The target was a HAD family hydrolase from an unclassified Streptomyces, possibly a single domain of the full protein. The binder was a 125-residue nanobody, numbered sequentially along its chain.

Target sequence: MSDTVAPITPITAKTRQVPRRAAFFDVGGTLVRRALWNEPGLAAYVRHAVAGDLMVLVSSSPLPVVAPLAARLGADEMLTCMRGRGKGYAARTLMREYGFDPADCSAYADEAADLALLTEVGNPVVVGDDPVLLRRARRSTWPVLGDD

Starting nanobody: QVQLVESGGGSVQAGGSLRLSCAASGSTLSDYLIGWFRQAPGKEREGVAALLSSSGITYYADSVKGRFTVSLDNAKNTVYLQMNSLKPEDTALYYCAAKRLFFTGDKYNFPFPYWGQGTQVTVSA

Folding the sequences together gives this model.
Amino acid sequence: MSDTVAPITPITAKTRQVPRRAAFFDVGGTLVRRALWNEPGLAAYVRHAVAGDLMVLVSSSPLPVVAPLAARLGADEMLTCMRGRGKGYAARTLMREYGFDPADCSAYADEAADLALLTEVGNPVVVGDDPVLLRRARRSTWPVLGDD
Amino acid sequence: QVQLVESGGGSVQAGGSLRLSCAASGSTLSDYLIGWFRQAPGKEREGVAALLSSSGITYYADSVKGRFTVSLDNAKNTVYLQMNSLKPEDTALYYCAAKRLFFTGDKYNFPFPYWGQGTQVTVSA
């Protein structure tokens, strides 16, 4: 598994840090599959959390469905009720609100429908084996996480 | 609020082992994402290991993978970092940190709000 995110070293233990970049995680198929953790996606989630990224869940599901999962993961933000291009727009808006450079942000997703989300960030990562996403990853040199 | 206290640091020869402990009070660590961080002189602090208690998933930086192991002892409310095959480049001040898995709605209380004081590890050649 390739680690494409450089570690961020926070200031001293007694000073809280403000994140400088976001990591966007699509939920279904990326972090959870059939009510089970998707280990490669979850490992990446923990890696970004340790790096100090703003941890953002992105989902087509409404808030009451996503919120319990966000609690279990310690997520910082939720972008709910978003589909397709809407996921890309929501991620872009969040990056603007926080003043983050998209080139420094990451996104993880597993379906072709999520291509808009992946194209909004400088560090997109394909999860799983969707043929459309795999073809794009080959063309654009995007990392791919295996879920087998 | 959880308070964290590290212990177990010290001096060791290259190739040796140490076990760091992070004892928690005020809250149960099983409700947290727990991370181990280190900072060498003149360098930025880096995350080296973590445990997501809700799933059991662990993370290790490439520089320590295969040599370090993180684990949680619920009965003692303590997280351990077992460090084997130590190298001089592992010399650093080691911290444990915790982030509550329960979503609080405080989007400015991140990335890890709770930190210990640190314990020094020195590895001589």

The target's site included a largely hydrophobic helical face (L42, A43, V46, V50), a second helix (A71 to L73), an acidic stretch (D76, E77) and an N-terminal loop (R16 to P19). CDR2 lay mainly against the first helix, and CDR3 covered most of the rest. All complexes were modeled, so structures and binding outcomes alike were predictions rather than measurements.

## Mutant 1: S55Q + K107M + P111S

Note: S55Q + K107M + P111S was expected to weaken the complex greatly. In the starting design, S55 had rested on target W37, K107 had formed a salt bridge with E77, and P111 had touched Q17 and G52. The mutant could not be placed reliably. Losing the charge pair or the proline's rigidity may have mattered, but the effects could not be separated.

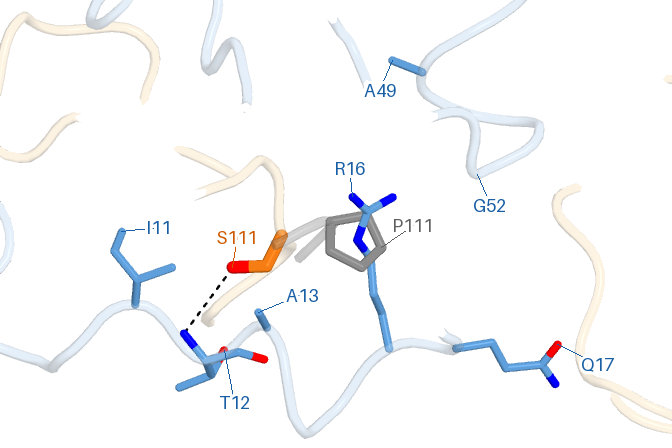
P111S near target R16, Q17 and G52, with the old side chain gray, the new one orange and target residues blue. Dashes in these pictures mark polar contacts in a single prediction; some don't hold up in repeat predictions, and the text doesn't count them.

## Mutant 2: L52F + S55K + P111G

Under L52F + S55K + P111G, predicted affinity fell sharply. L52 in CDR2 had packed against target L42 and V46. The mutations added bulk there, put a charge beside W37 and probably loosened CDR3. No dependable pose emerged to tell these effects apart.

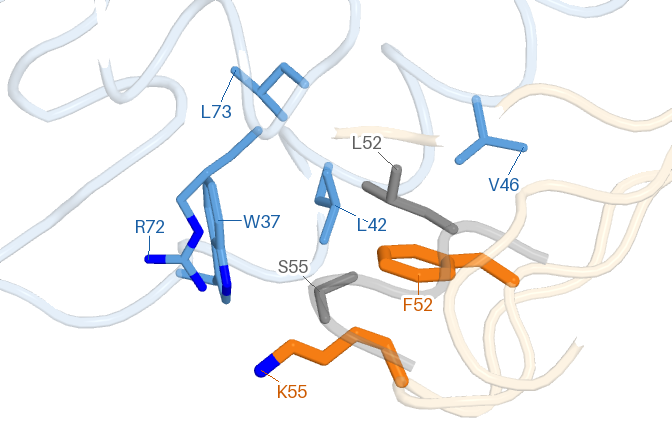
L52F + S55K with target W37, L42 and V46.

## Mutant 3: F112K

Basically, F112K pushed predicted binding far down. F112 in CDR3 had covered target V50, and the lysine mutant found no convincing pose. A charged side chain was probably a poor partner for this nonpolar patch.

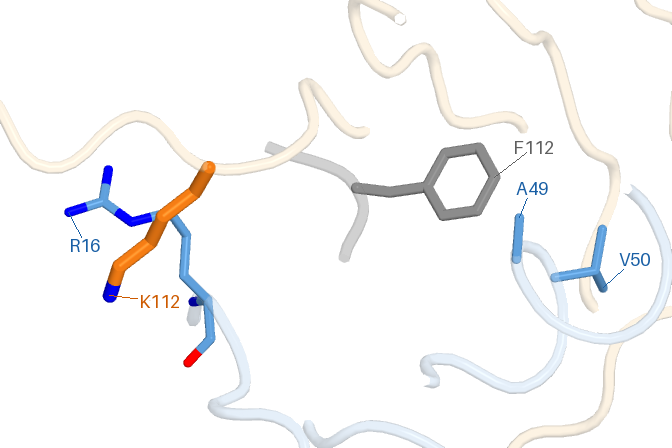
F112K laid onto the earlier design's pose, near target A49 and V50.

## Mutant 4: Y59N

Note: Y59N was expected to weaken the complex severely. The CDR2 tyrosine had spanned target V46, R47 and V50. The mutant's placement was uncertain, but a short, polar asparagine seemed unable to cover that much helix.

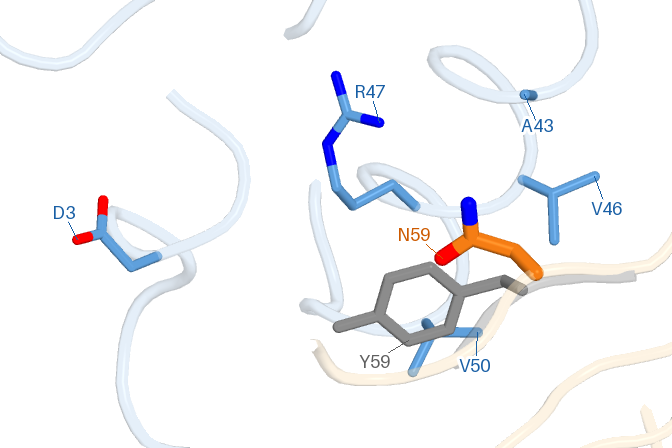
Y59N beside target V46, R47 and V50.

## Mutant 5: S54A

Under S54A, predicted affinity dropped steeply. S54 in CDR2 had hydrogen-bonded to the backbone of target R72. Alanine lacks only the hydroxyl, yet no trustworthy pose remained, suggesting that this bond helped anchor the loop.

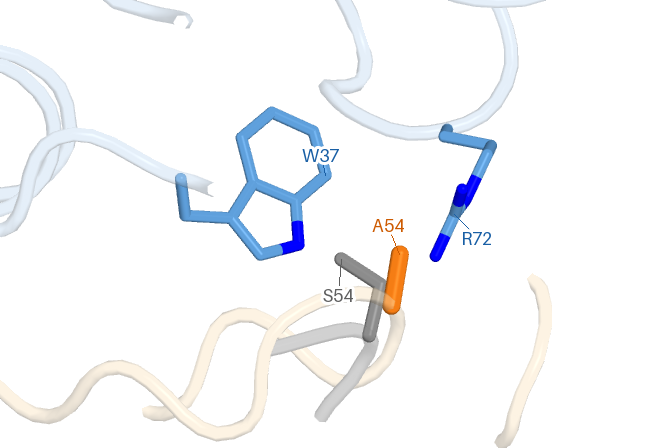
S54A near target W37 and R72.

## Mutant 6: I57L + K107R + F112L

Basically, I57L + K107R + F112L drove predicted binding far lower. I57 had touched target E39, L42 and A43, while K107 had paired with E77 and F112 had covered V50. Each mutation preserved charge or hydrophobicity, but together they left no reliable pose. The cause was unresolved, and the starting nanobody remained the working design.

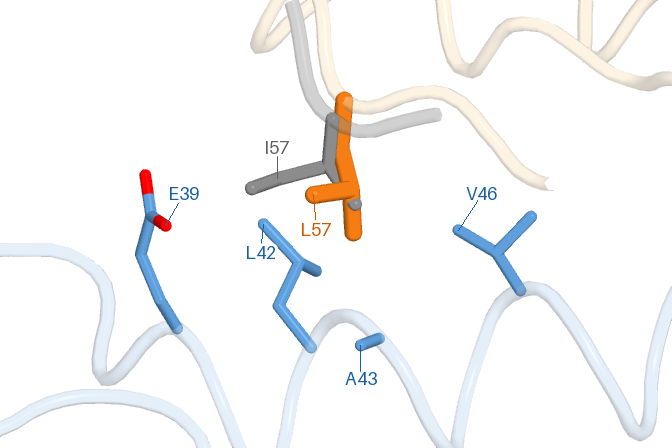
I57L beside target E39, L42 and A43.

## Mutant 7: I57F

Note: I57F was expected to strengthen the complex. Like isoleucine, phenylalanine met target L42 and A43, but it reached V46 in place of E39. Trading an acidic neighbor for a nonpolar one plausibly suited a hydrophobic side chain. The pose also shifted, and binder P111 lost touch with Q17. This became the working design.

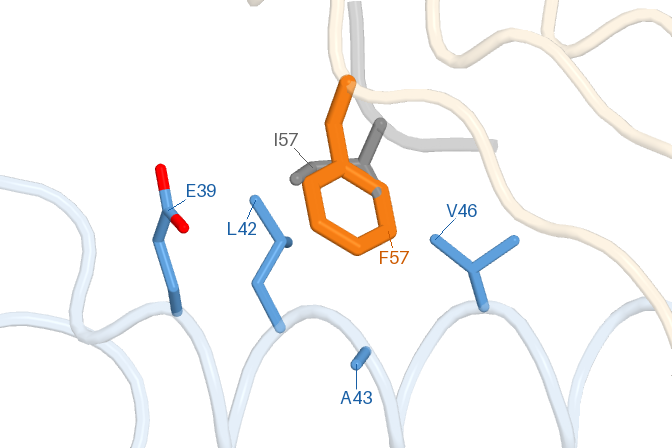
I57F against target E39, L42, A43 and V46.

## Mutant 8: L52F + S55P + F112L

Under L52F + S55P + F112L, predicted affinity went down heavily. In the working design, L52 had nestled among target L42, V46 and L73, with S55 on W37 and F112 on V50. The mutant had no credible pose. L52F and F112L had each appeared in an earlier large loss, but neither had been tried alone, and proline could also have distorted CDR2.

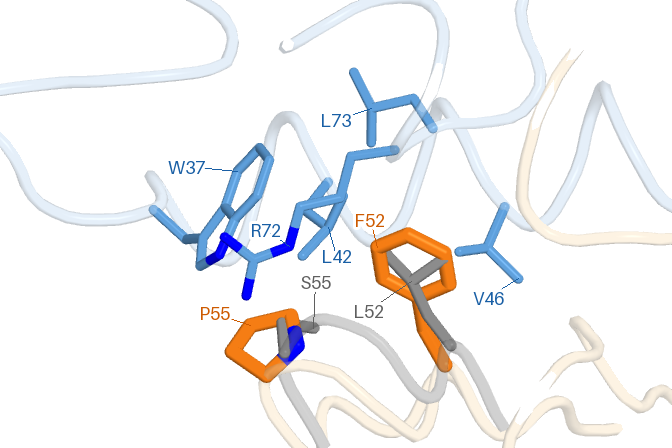
L52F + S55P with target W37, L42, V46 and L73.

## Mutant 9: L101W

Basically, L101W pushed predicted binding steeply downward. L101 in CDR3 had packed against target L73. The mutant could not be positioned with confidence, perhaps because the indole was too large for the space beside that helix.

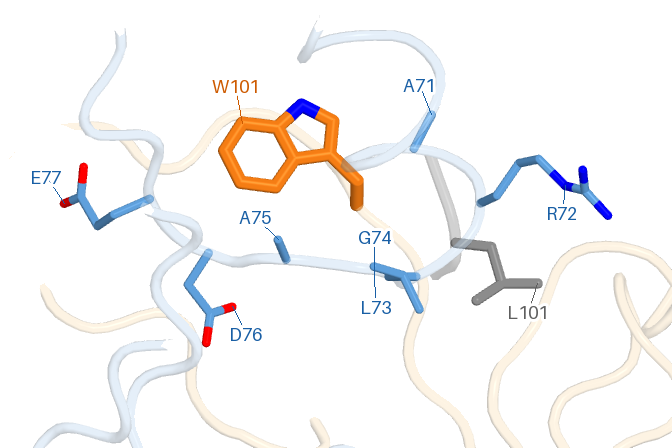
L101W laid onto the earlier design's pose, near target R72, L73 and G74.

## Mutant 10: K99Y

Note: K99Y was expected to weaken the complex drastically. K99 in CDR3 had made a salt bridge with target D76 and a hydrogen bond to the G74 backbone. No reliable pose survived, probably because neutral tyrosine could not replace the charge pair.

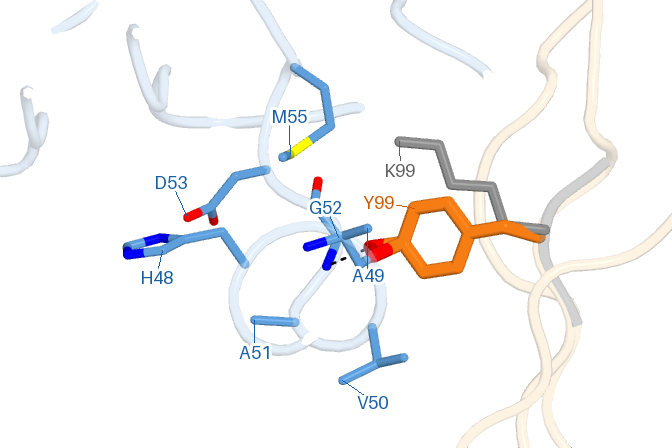
K99Y near target V50, G52 and D53.

## Mutant 11: Y108E + N109K + F110I

Under Y108E + N109K + F110I, predicted affinity went up. CDR3 position 108 had no persistent target contact before or after. N109 had hydrogen-bonded to target Y98, whereas K109 lay against P19, L54 and D76 and bonded to the D76 backbone. F110 had covered R16, Q17 and V18, while I110 only grazed R16.

The pose moved, and binder P113 gained a backbone hydrogen bond to R16. Lysine's long chain and positive tip plausibly suited a nonpolar patch with an acidic edge, though no mutation could be credited alone. All three joined the working design.

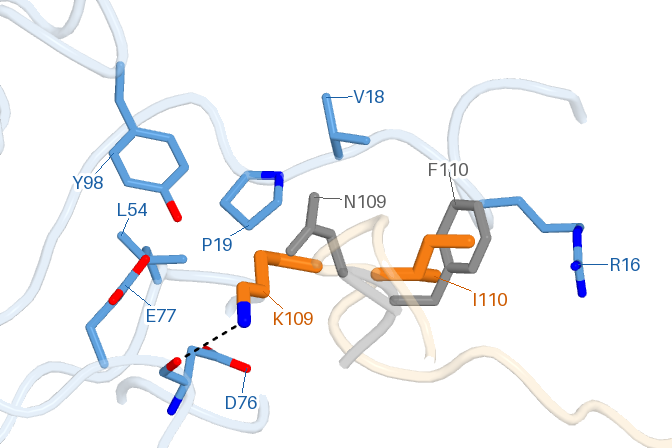
N109K + F110I with target R16, P19, L54, D76 and Y98.

## Mutant 12: R100P

Basically, R100P pushed predicted binding upward. Both arginine and proline at this CDR3 position merely brushed target G74, and the bond from binder P113 to R16 disappeared. The contacts did not explain the gain, though proline may have stiffened the loop in a useful shape. R100P was carried forward.

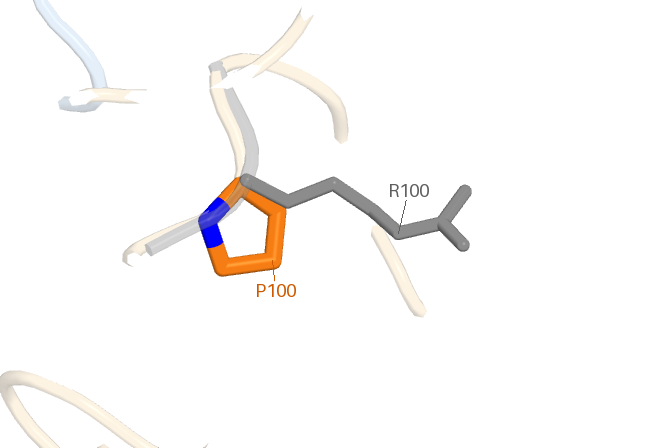
R100P, with no target residue close enough to be drawn.

## Mutant 13: S55T

Note: S55T was expected to leave the complex about as strong as before. Threonine kept serine's contact with target W37 and also reached L42. The added methyl apparently fitted without contributing much, so the working design kept serine.

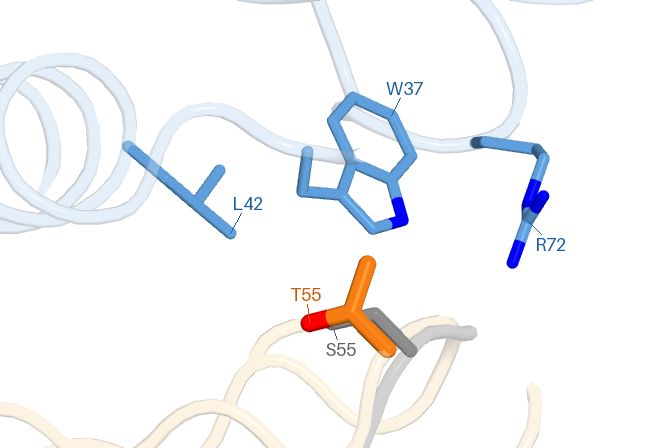
S55T beside target W37 and L42.

## Mutant 14: L52I

Under L52I, predicted affinity fell a long way. Isoleucine still touched target V46, as leucine had, but binder S54 lost its hydrogen bond and packing with R72, and S55 left W37. Branching nearer the backbone may have displaced the CDR2 tip, consistent with the cost of S54A. Leucine stayed.

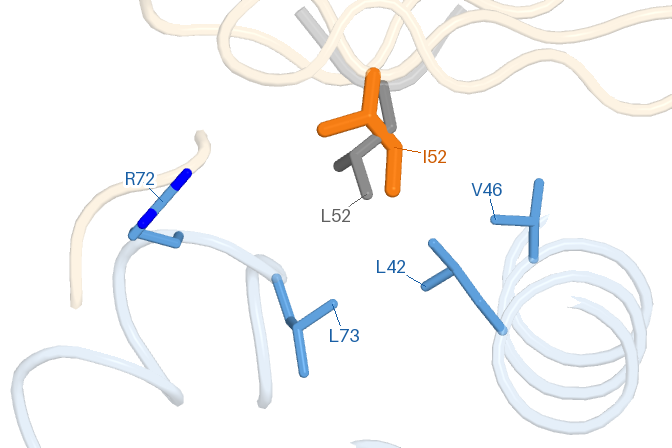
L52I among target L42, V46, R72 and L73.

## Mutant 15: F57L

Basically, F57L left predicted binding about level. Leucine met target L42, A43 and V46 just as phenylalanine had, and binder L52 regained contact with L42. An aromatic ring therefore seemed unnecessary here. This pointed toward K107R or F112L as the trouble in mutant 6, although the background differed. The working design kept phenylalanine.

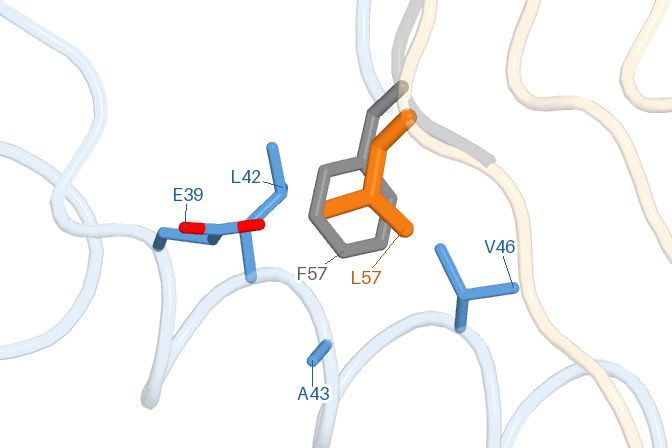
F57L against target L42, A43 and V46.

## Final design and target preferences

The best design was mutant 12, carrying I57F + R100P + Y108E + N109K + F110I. It was predicted to bind far better than the start, with a confidently modeled interface in which binder E108 also formed a salt bridge with target R16.

Final nanobody: QVQLVESGGGSVQAGGSLRLSCAASGSTLSDYLIGWFRQAPGKEREGVAALLSSSGFTYYADSVKGRFTVSLDNAKNTVYLQMNSLKPEDTALYYCAAKPLFFTGDKEKIPFPYWGQGTQVTVSA

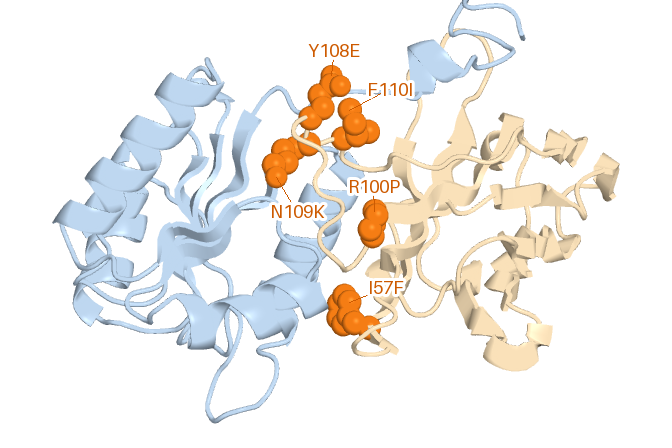
The final complex, with the target pale blue, the binder pale orange and side chains that differ from the start as orange spheres.

The predictions favored hydrophobic cover along the target's L42 to V50 helix, supplied by binder L52, phenylalanine or leucine at 57, and aromatic Y59 and F112. They also favored two polar anchors, the S54 hydroxyl on the target's R72 backbone and the K99 charge on D76, with a modestly sized L101 against L73. Serine or threonine served beside W37. In CDR3, proline was preferred at 100, and E108, K109 and I110 were favored as a set facing target R16, L54 and D76.

The predictions argued against charged or short polar side chains over V46 and V50, removal of either anchor, tryptophan at 101, and even the small change from leucine to isoleucine at 52.